# Reshaping a nanobody against a bacterial UPF0235 protein

The target is the bacterial UPF0235 protein SAMN05660330_00324.

Target sequence: MPYLQSCKNGGVILELHVQPKASRTQISGLYGERLKVAVGSPPVDGKANKEIVSFFAKLLGVSKKNVEVVSGHKSRQKVVAVAGVAETAVRAQVKESMSCAG

Starting nanobody: QVQLQESGGGLVQAGGSLRLSCAASGSNIRIIYMGWYRQAPGKEREFVAGILERGGAGYADSVKGRFTISRDNAKNTVYLQMNSLKPEDTAVYYCAVDAPPAGDDPVPVSDFYDYWGQGTQVTVSS

Modelled complex:
């Protein structure tokens, strides 16, 4: 999972490719080495960033403040940081979400 | 470049408290993750606590409920409040930060900068 790494200092990082115009926010597969995430709002919109934060907070069972878009705020390519969840737990939840996509 | 200046270590009796501080200074770098790590003699360095820009925090199981991490973004300073200290908490405590390159480019984590403090000794006597 090249899109999912720990920082050298222990934070968990997700590297995303964001696609707009979805009926719901969801993990929708891979785009190169990035995790493909569908959102309702355009990627350049602050609402898309809020959708991504809310989606991953719910998926990972953490507070919204434990999930941050740290770069790519107006880009289809975004980097998201997560605190308070082990990398292995993040891997398991992402993997499960992709196998349920249908 | 980021410079880290740690303070607040020392000798304390079991059950006591200490507050560690780490101030980050340097040019125009956004620090997204600040954390504390510790290394006891003869052991590997281990994660203690970390905190994101907006205050989302995570803790090692061994310190949950006893330690609280916080940060003051205006001062680029991270704090570790350590309560109910045990002899097993004896270690050198290191501050660490992660920072992406300047700007908003979504670079991979391999391009992030990591910075470490010199460490401060915490000794908990029984």
């Amino acid at each position: 999972m090249p899109y999912l790494q720990s920082c050298k200092n222990g934070g968990v990082i997700l590297e995303l490719h964001v696609q707009p115009k979805a009926s719901r926010t969801q993990i929708s597969g891979l785009y190169g080495e990035r995790l493909k995430v569908a959102v309702g709002s355009p990627p350049v919109d602050g609402k898309a960033n809020k959708e991504i934060v809310s989606f991953f907070a719910k998926l990972l069972g953490v507070s919204k403040k434990n999930v941050e878009v740290v770069s790519g705020h107006k880009s289809r390519q975004k980097v998201v940081a997560v605190a308070g969840v082990a990398e292995t737990a993040v891997r398991a939840q992402v993997k499960e979400s992709m196998s349920c996509a249908g | 470049q980021v410079q880290l200046q740690e303070s607040g270590g020392g000798l304390v009796q079991a059950g006591g408290s200490l507050r560690l501080s780490c101030a980050a200074s340097g040019s125009n770098i956004r620090i997204i993750y600040m954390g504390w790590y510790r290394q006891a003699p003869g052991k590997e360095r281990e994660f203690v606590a970390g905190i994101l820009e907006r205050g989302g925090a995570g803790y090692a199981d061994s310190v949950k409920g006893r330690f609280t991490i916080s940060r003051d973004n205006a001062k680029n300073t991270v704090y570790l409040q350590m309560n109910s200290l045990k002899p097993e908490d004896t270690a050198v405590y290191y501050c660490a930060v992660d920072a992406p390159p300047a700007g908003d480019d979504p670079v991979p984590v391999s391009d992030f900068y990591d910075y470490w403090g010199q460490g401060t000794q915490v000794t908990v006597s029984s």

All structures and binding effects described here are computed predictions, not measurements.

## The CDR loops along the target's E68–H73 stretch

The first step, E53D/Y115P, ranks far lower than the starting nanobody. Originally, binder E53 makes a backbone hydrogen bond to target E68 despite their like charges, and binder Y115 only grazes target N9. The variant cannot be placed reliably on the target. Proline may distort the base of CDR3, but its effect cannot be separated from that of the shorter acid.

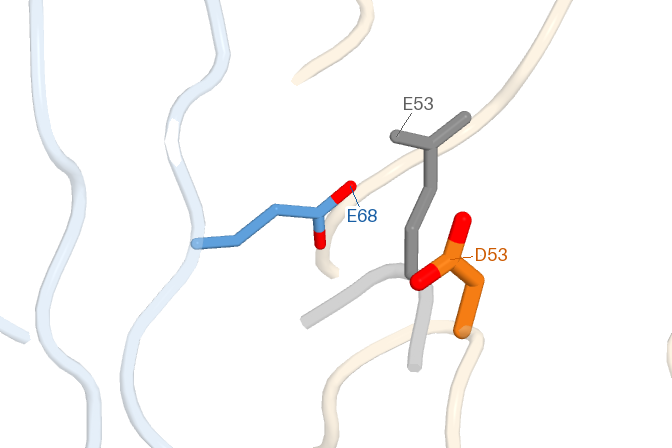
Binder E53D near target E68, with the old side chain in gray, the new one in orange and the target in blue. Here and below, any dashes link polar atoms that lie close in one sampled model; only those that persist from model to model count as bonds in the text.

With L52K/P106V, predicted binding is sharply reduced. Binder L52 sits against target N66, E68, A81, V82 and A83, while binder P106 rests on target G72, Q77 and K78 and bonds to R34 through its backbone. No dependable complex emerges for the variant. One plausible cost is burying a charged lysine in the leucine's partly nonpolar site.

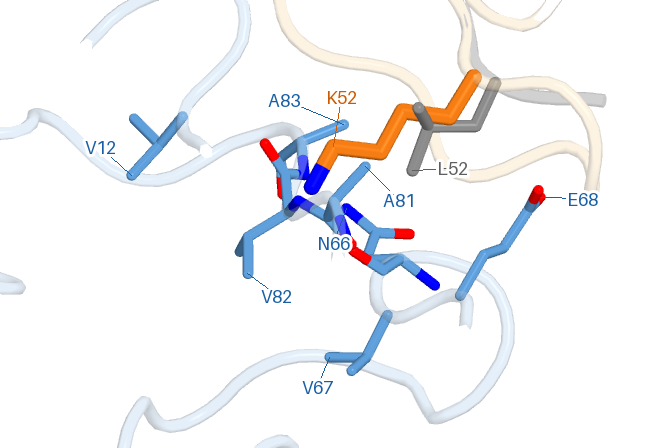
L52K laid onto the earlier pose, beside target N66, E68 and A81–A83.

R54E/D98Q also ranks far lower. Binder E54 keeps the arginine's contacts with target E68, but now puts an acid beside an acid. Binder Q98 still touches target C7 yet loses the aspartate's packing and hydrogen bond with target N9. Either repulsion or the lost hold on N9 could explain the drop.

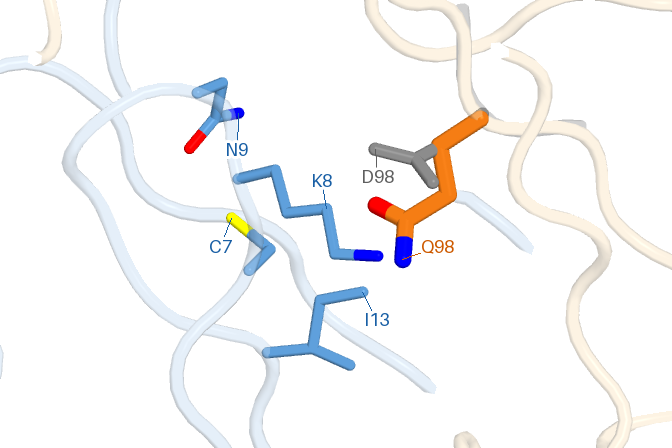
D98Q with target C7, K8, N9 and I13.

G55I/D104S greatly reduces predicted binding. Binder G55 lies at the fringe of target K65 and E68, and binder D104 nestles against target S71–H73, hydrogen-bonding to G72 and H73. The variant has no trustworthy pose to inspect. Serine may forfeit some of those bonds, or CDR2 may be unable to accommodate a branched residue in place of glycine.

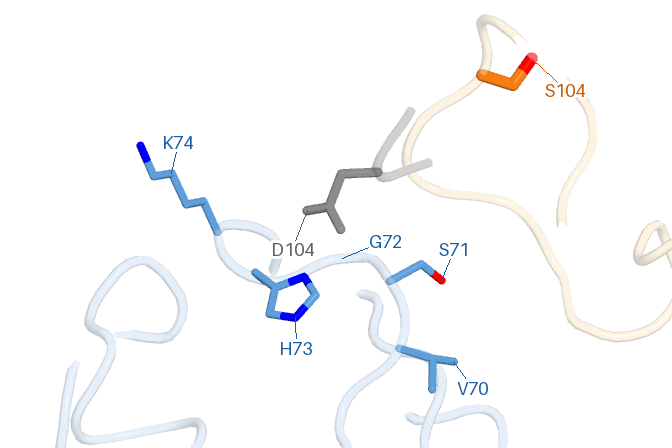
D104S superimposed on the earlier pose, alongside target V70–K74.

Next, R30F/Y115W ranks lower than the starting design. Binder R30 donates a hydrogen bond to the backbone of target V70, which a phenylalanine side chain cannot do. Neither new aromatic ring finds a lasting contact, so the pair seems to give up a polar interaction for little return.

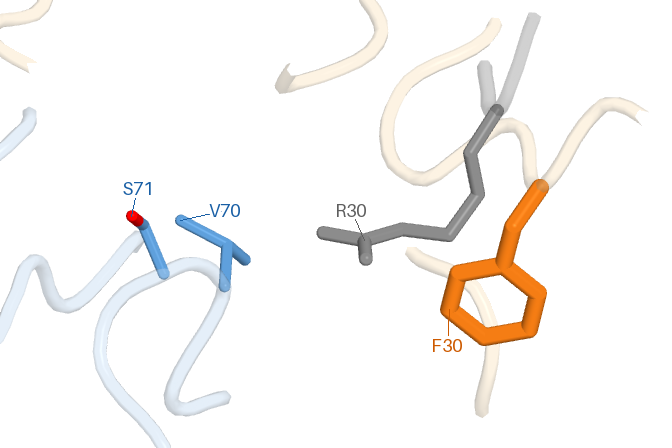
R30F near target V70 and S71.

Predicted binding is reduced by D105Q/P108R too. Binder Q105 preserves the backbone bond to target S71. Where the proline only brushed target E15, binder R108 forms salt bridges with target E15 and E33, but it also approaches the positive target R34. Nearby, binder P106 loses its bond to R34, which passes to binder V107, and its contact with target G72. Repulsion and loop rearrangement may outweigh the new salt bridges.

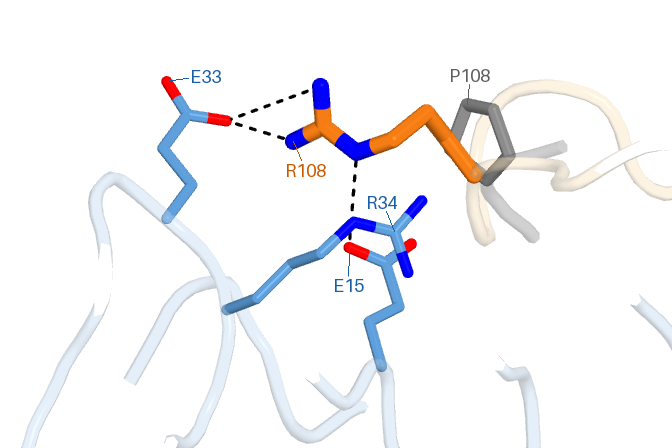
P108R among target E15, E33 and R34.

## Around the target's K8–N9 loop

A96G/D114S ranks higher and replaces the starting design as the current lead. Glycine gives up most of the alanine's contact with target N9, and serine stays against target K8 without the aspartate's salt bridge. The gains appear elsewhere: binder D98 adds a hydrogen bond to the N9 backbone, and binder R30 settles against target V70. Smaller side chains may let the surfaces fit more closely, though neither substitution is tested alone.

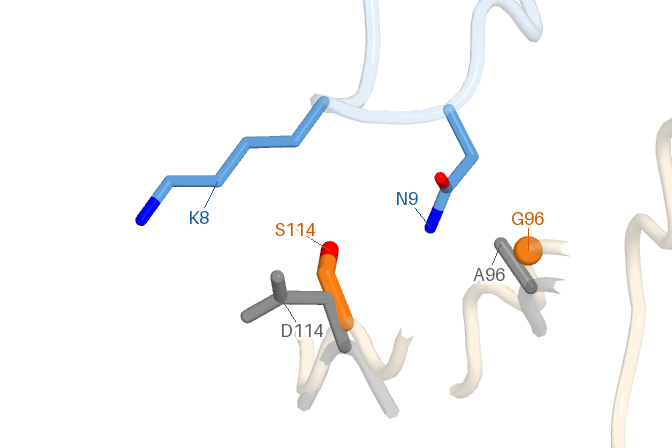
A96G and D114S beside target K8 and N9.

Adding Y33T/D105E improves predicted binding, and both substitutions are carried forward. The binder's tyrosine covered target N9, G10 and G11, whereas the smaller threonine meets C7 and N9. The framework adjusts: binder Y37 trades its N9 contacts for packing and a backbone-directed hydrogen bond at target K8, and binder F47 takes up N9. Binder E105 loses the backbone bond to target S71. This pattern suggests a better seat for the target loop, without proving which substitution provides it.

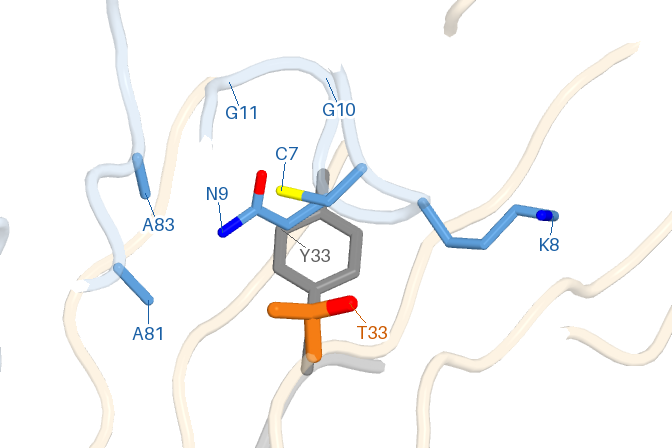
Y33T with target C7–G11, A81 and A83.

T33F/G96A ranks lower than the current lead. Binder F33 reaches target C7, G11, I13 and A81, a broader patch than threonine covers, while the restored alanine skims target N9 rather than K8. Meanwhile, binder D98 loses the packing and salt bridge it has with K8 in the lead. Extra bulk may push the target loop out of its preferred position.

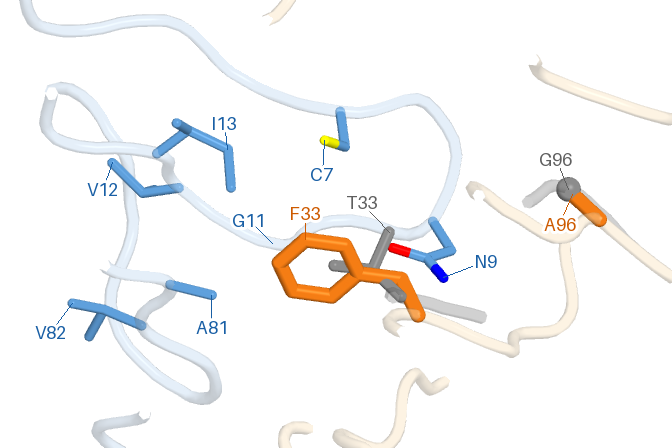
T33F and G96A with target C7, N9, G11, I13 and A81.

Predicted binding falls steeply with G50K/G56S. Both binder glycines make only marginal contact, G50 with target N9 and G56 with target K65, N66 and A83, and the variant yields no reliable binding mode. Glycine can matter by leaving space or permitting an unusual backbone turn, and either role may be lost here.

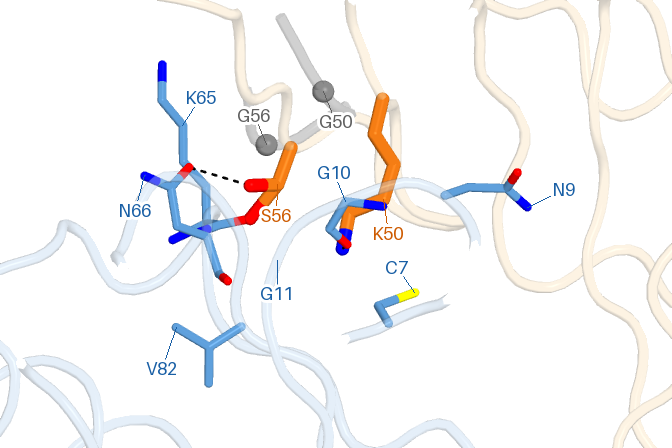
G50K and G56S near target N9, G10, K65 and N66.

## The CDR3 tip and the target's S71–H73 segment

I31V/D104Y ranks higher and becomes the current lead. Binder position 31 has no persistent target contact before or after. Y104 has none either, abandoning the aspartate's hydrogen bonds to target G72 and H73. Its neighbors take over: binder E105 bonds to the G72 backbone, and binder V107 lies against target S71 and bonds to it through its own backbone. Binder P106 lets go of target R34 and G72, and the salt bridge from binder D98 to target K8 disappears. The benefit seems indirect, perhaps from a rearranged CDR3.

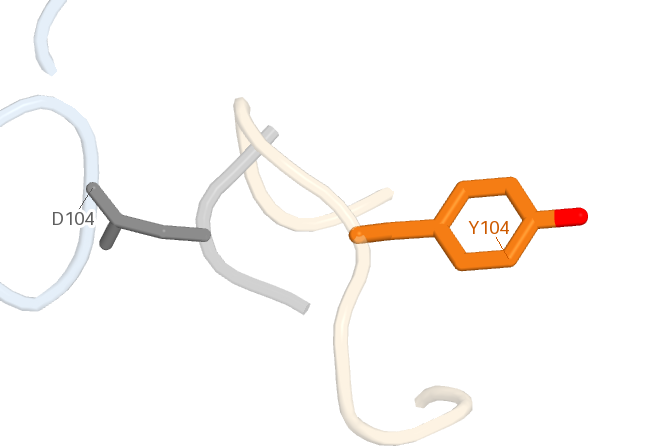
D104Y with the old binder laid onto the new pose, and no target residue near enough to draw.

## CDR2 and the surface around the target's A83

G56E/G58P sharply reduces predicted binding. Binder G56 sits at the edge of target K65, N66 and A83, and binder G58 just reaches target A83 and G84. The variant cannot be positioned with confidence. A charged side chain and a rigid proline may be incompatible with the shape CDR2 takes here.

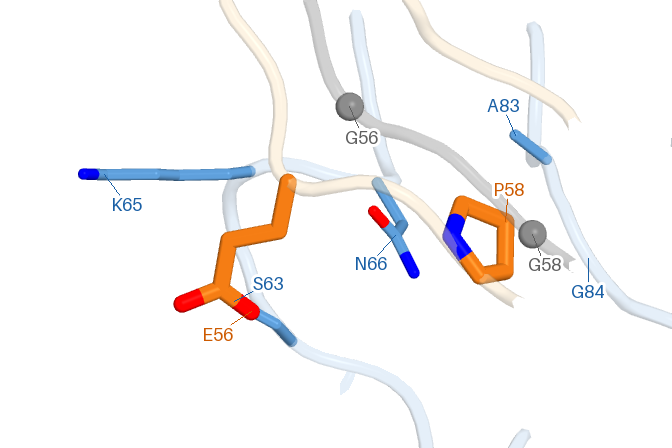
G56E and G58P facing target K65, N66, A83 and G84.

L52W/G58K likewise ranks far below the lead, with no credible complex. Binder L52 still fits against target N66, E68 and A81–A83, while binder G58 is peripheral. Tryptophan is hydrophobic but may be too large for the leucine's site, and lysine may crowd the glycine's. Both replacements of L52 come with a second substitution, so the preference for leucine remains an inference.

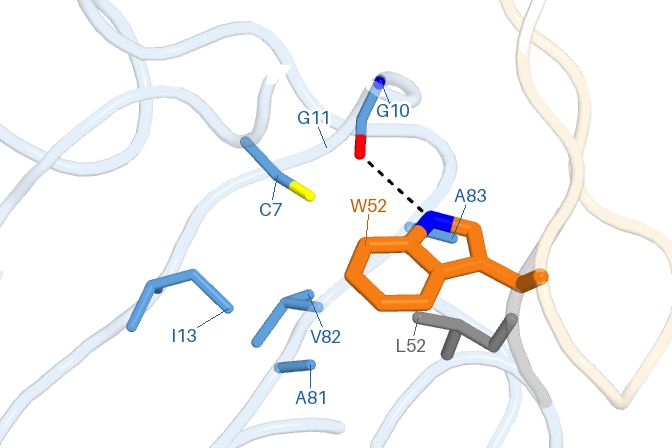
L52W beside target C7, I13 and A81–A83.

## The binder face against the target's C7–G10 segment

With T33W/E105D, predicted binding is reduced. Binder W33 keeps contact with target C7 and N9 and adds I13, V70 and A81, but lacks the threonine's hydrogen bond to the target K8 backbone. The backbone pairing between binder G35 and K8 also goes. Binder D105 reaches the backbone of target G72 and H73 but drops the glutamate's bond to S71. As with phenylalanine, wider contact from position 33 may come at the expense of the hold on K8.

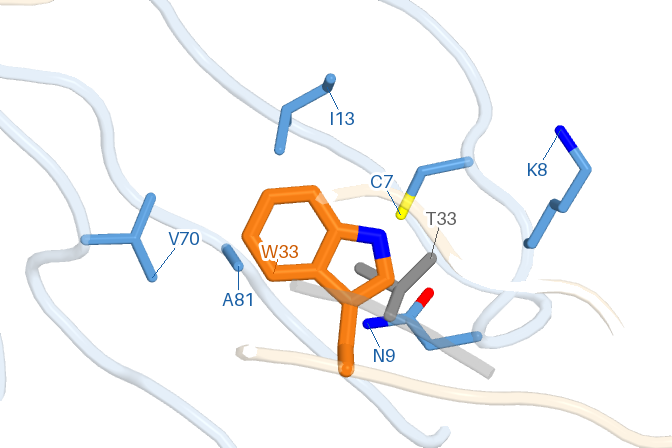
T33W among target C7–N9, I13, V70 and A81.

G50R/P106L ranks far lower. In the lead, binder G50 just meets target N9, and binder P106 only skirts target R34, S71, Q77 and V79. The variant's placement is too uncertain to read contacts from. Both long, positive residues tried at 50 accompany large drops, as do both replacements of P106, possibly reflecting limited space at one site and a need for stiffness at the other.

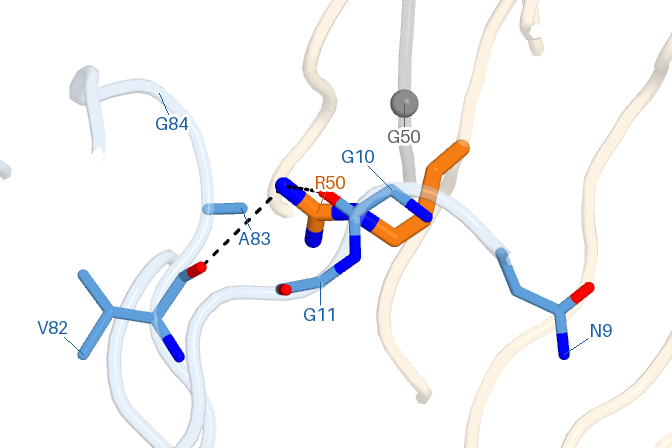
G50R near target N9–G11 and V82–G84.

V97D/S114W brings a large reduction in predicted binding. Both binder positions only graze target K8 before and after, so their direct contacts explain little. The nanobody shifts, however: binder G35 and Y37 lose their bonds to the K8 backbone, and binder T33 leaves target C7. A new charge or a bulky ring may disturb the base of CDR3.

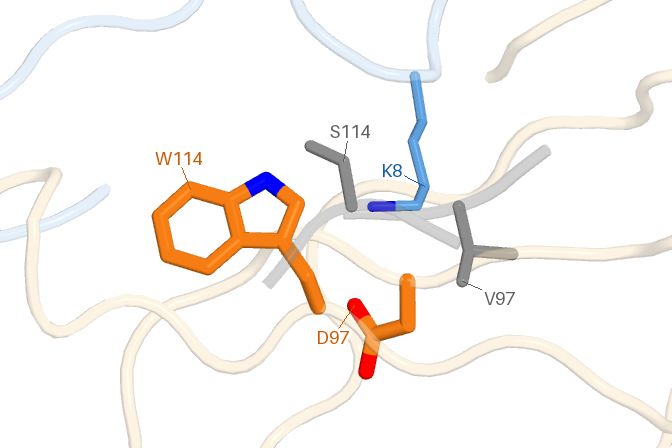
V97D and S114W with target K8.

T33R/D98R ranks far below the lead. Binder T33 and D98 each hydrogen-bond to the target K8 backbone, and neither arginine does. R33 stays on target C7 and bonds to the G10 backbone instead, while R98 only brushes target I13. The pose moves and binder G35 loses its pairing with K8. Long, positive side chains probably suit the space beside this lysine poorly.

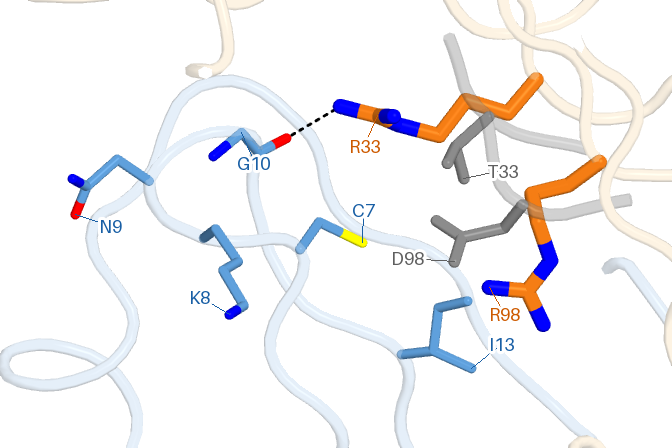
T33R and D98R around target C7–G10 and I13.

## The whole interface

The best design is the lead reached with I31V/D104Y. It carries I31V/Y33T/A96G/D104Y/D105E/D114S, ranks far higher than the starting nanobody and has a confidently predicted interface.

Final sequence: QVQLQESGGGLVQAGGSLRLSCAASGSNIRVITMGWYRQAPGKEREFVAGILERGGAGYADSVKGRFTISRDNAKNTVYLQMNSLKPEDTAVYYCGVDAPPAGYEPVPVSDFYSYWGQGTQVTVSS

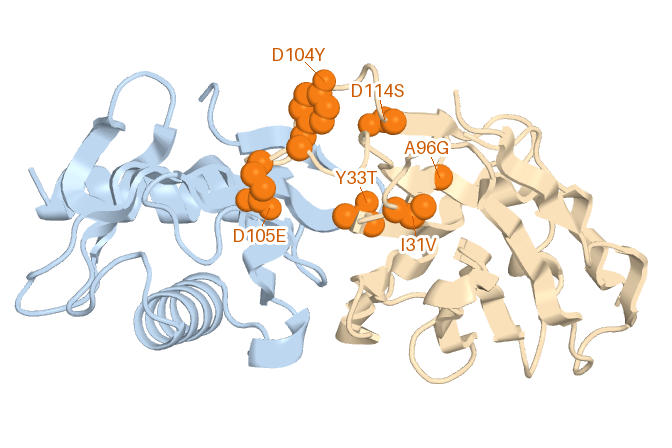
The final complex, with the target in pale blue, the binder in pale orange and side chains that differ from the start as orange spheres.

The predictions favor a binder that cradles the target's C7–G10 segment and hydrogen-bonds to its backbone. Binder T33, G35, Y37 and D98 supply those bonds, while the aromatic framework residues F47 and W116 add packing. Small residues are favored at binder 33, 96 and 114, and a salt bridge to target K8 appears dispensable.

In CDR2, the favored arrangement is a medium-sized hydrophobe, L52, against target A81–A83, with backbone bonds from binder R54 and A57 to target E68 and N66 respectively. Along target V70–G72, the predictions favor hydrogen-bonding partners: arginine at binder 30, glutamate at 105 and the backbone of V107.

Because every step changes two residues, the cautions for single positions are tentative. The predictions disfavor aromatic or long positive side chains at binder 33, and replacing the CDR2 glycines, L52, D98 or P106. They also argue against new charges beside like charges on the target, and against extra contact that costs the hold on the target's K8 loop.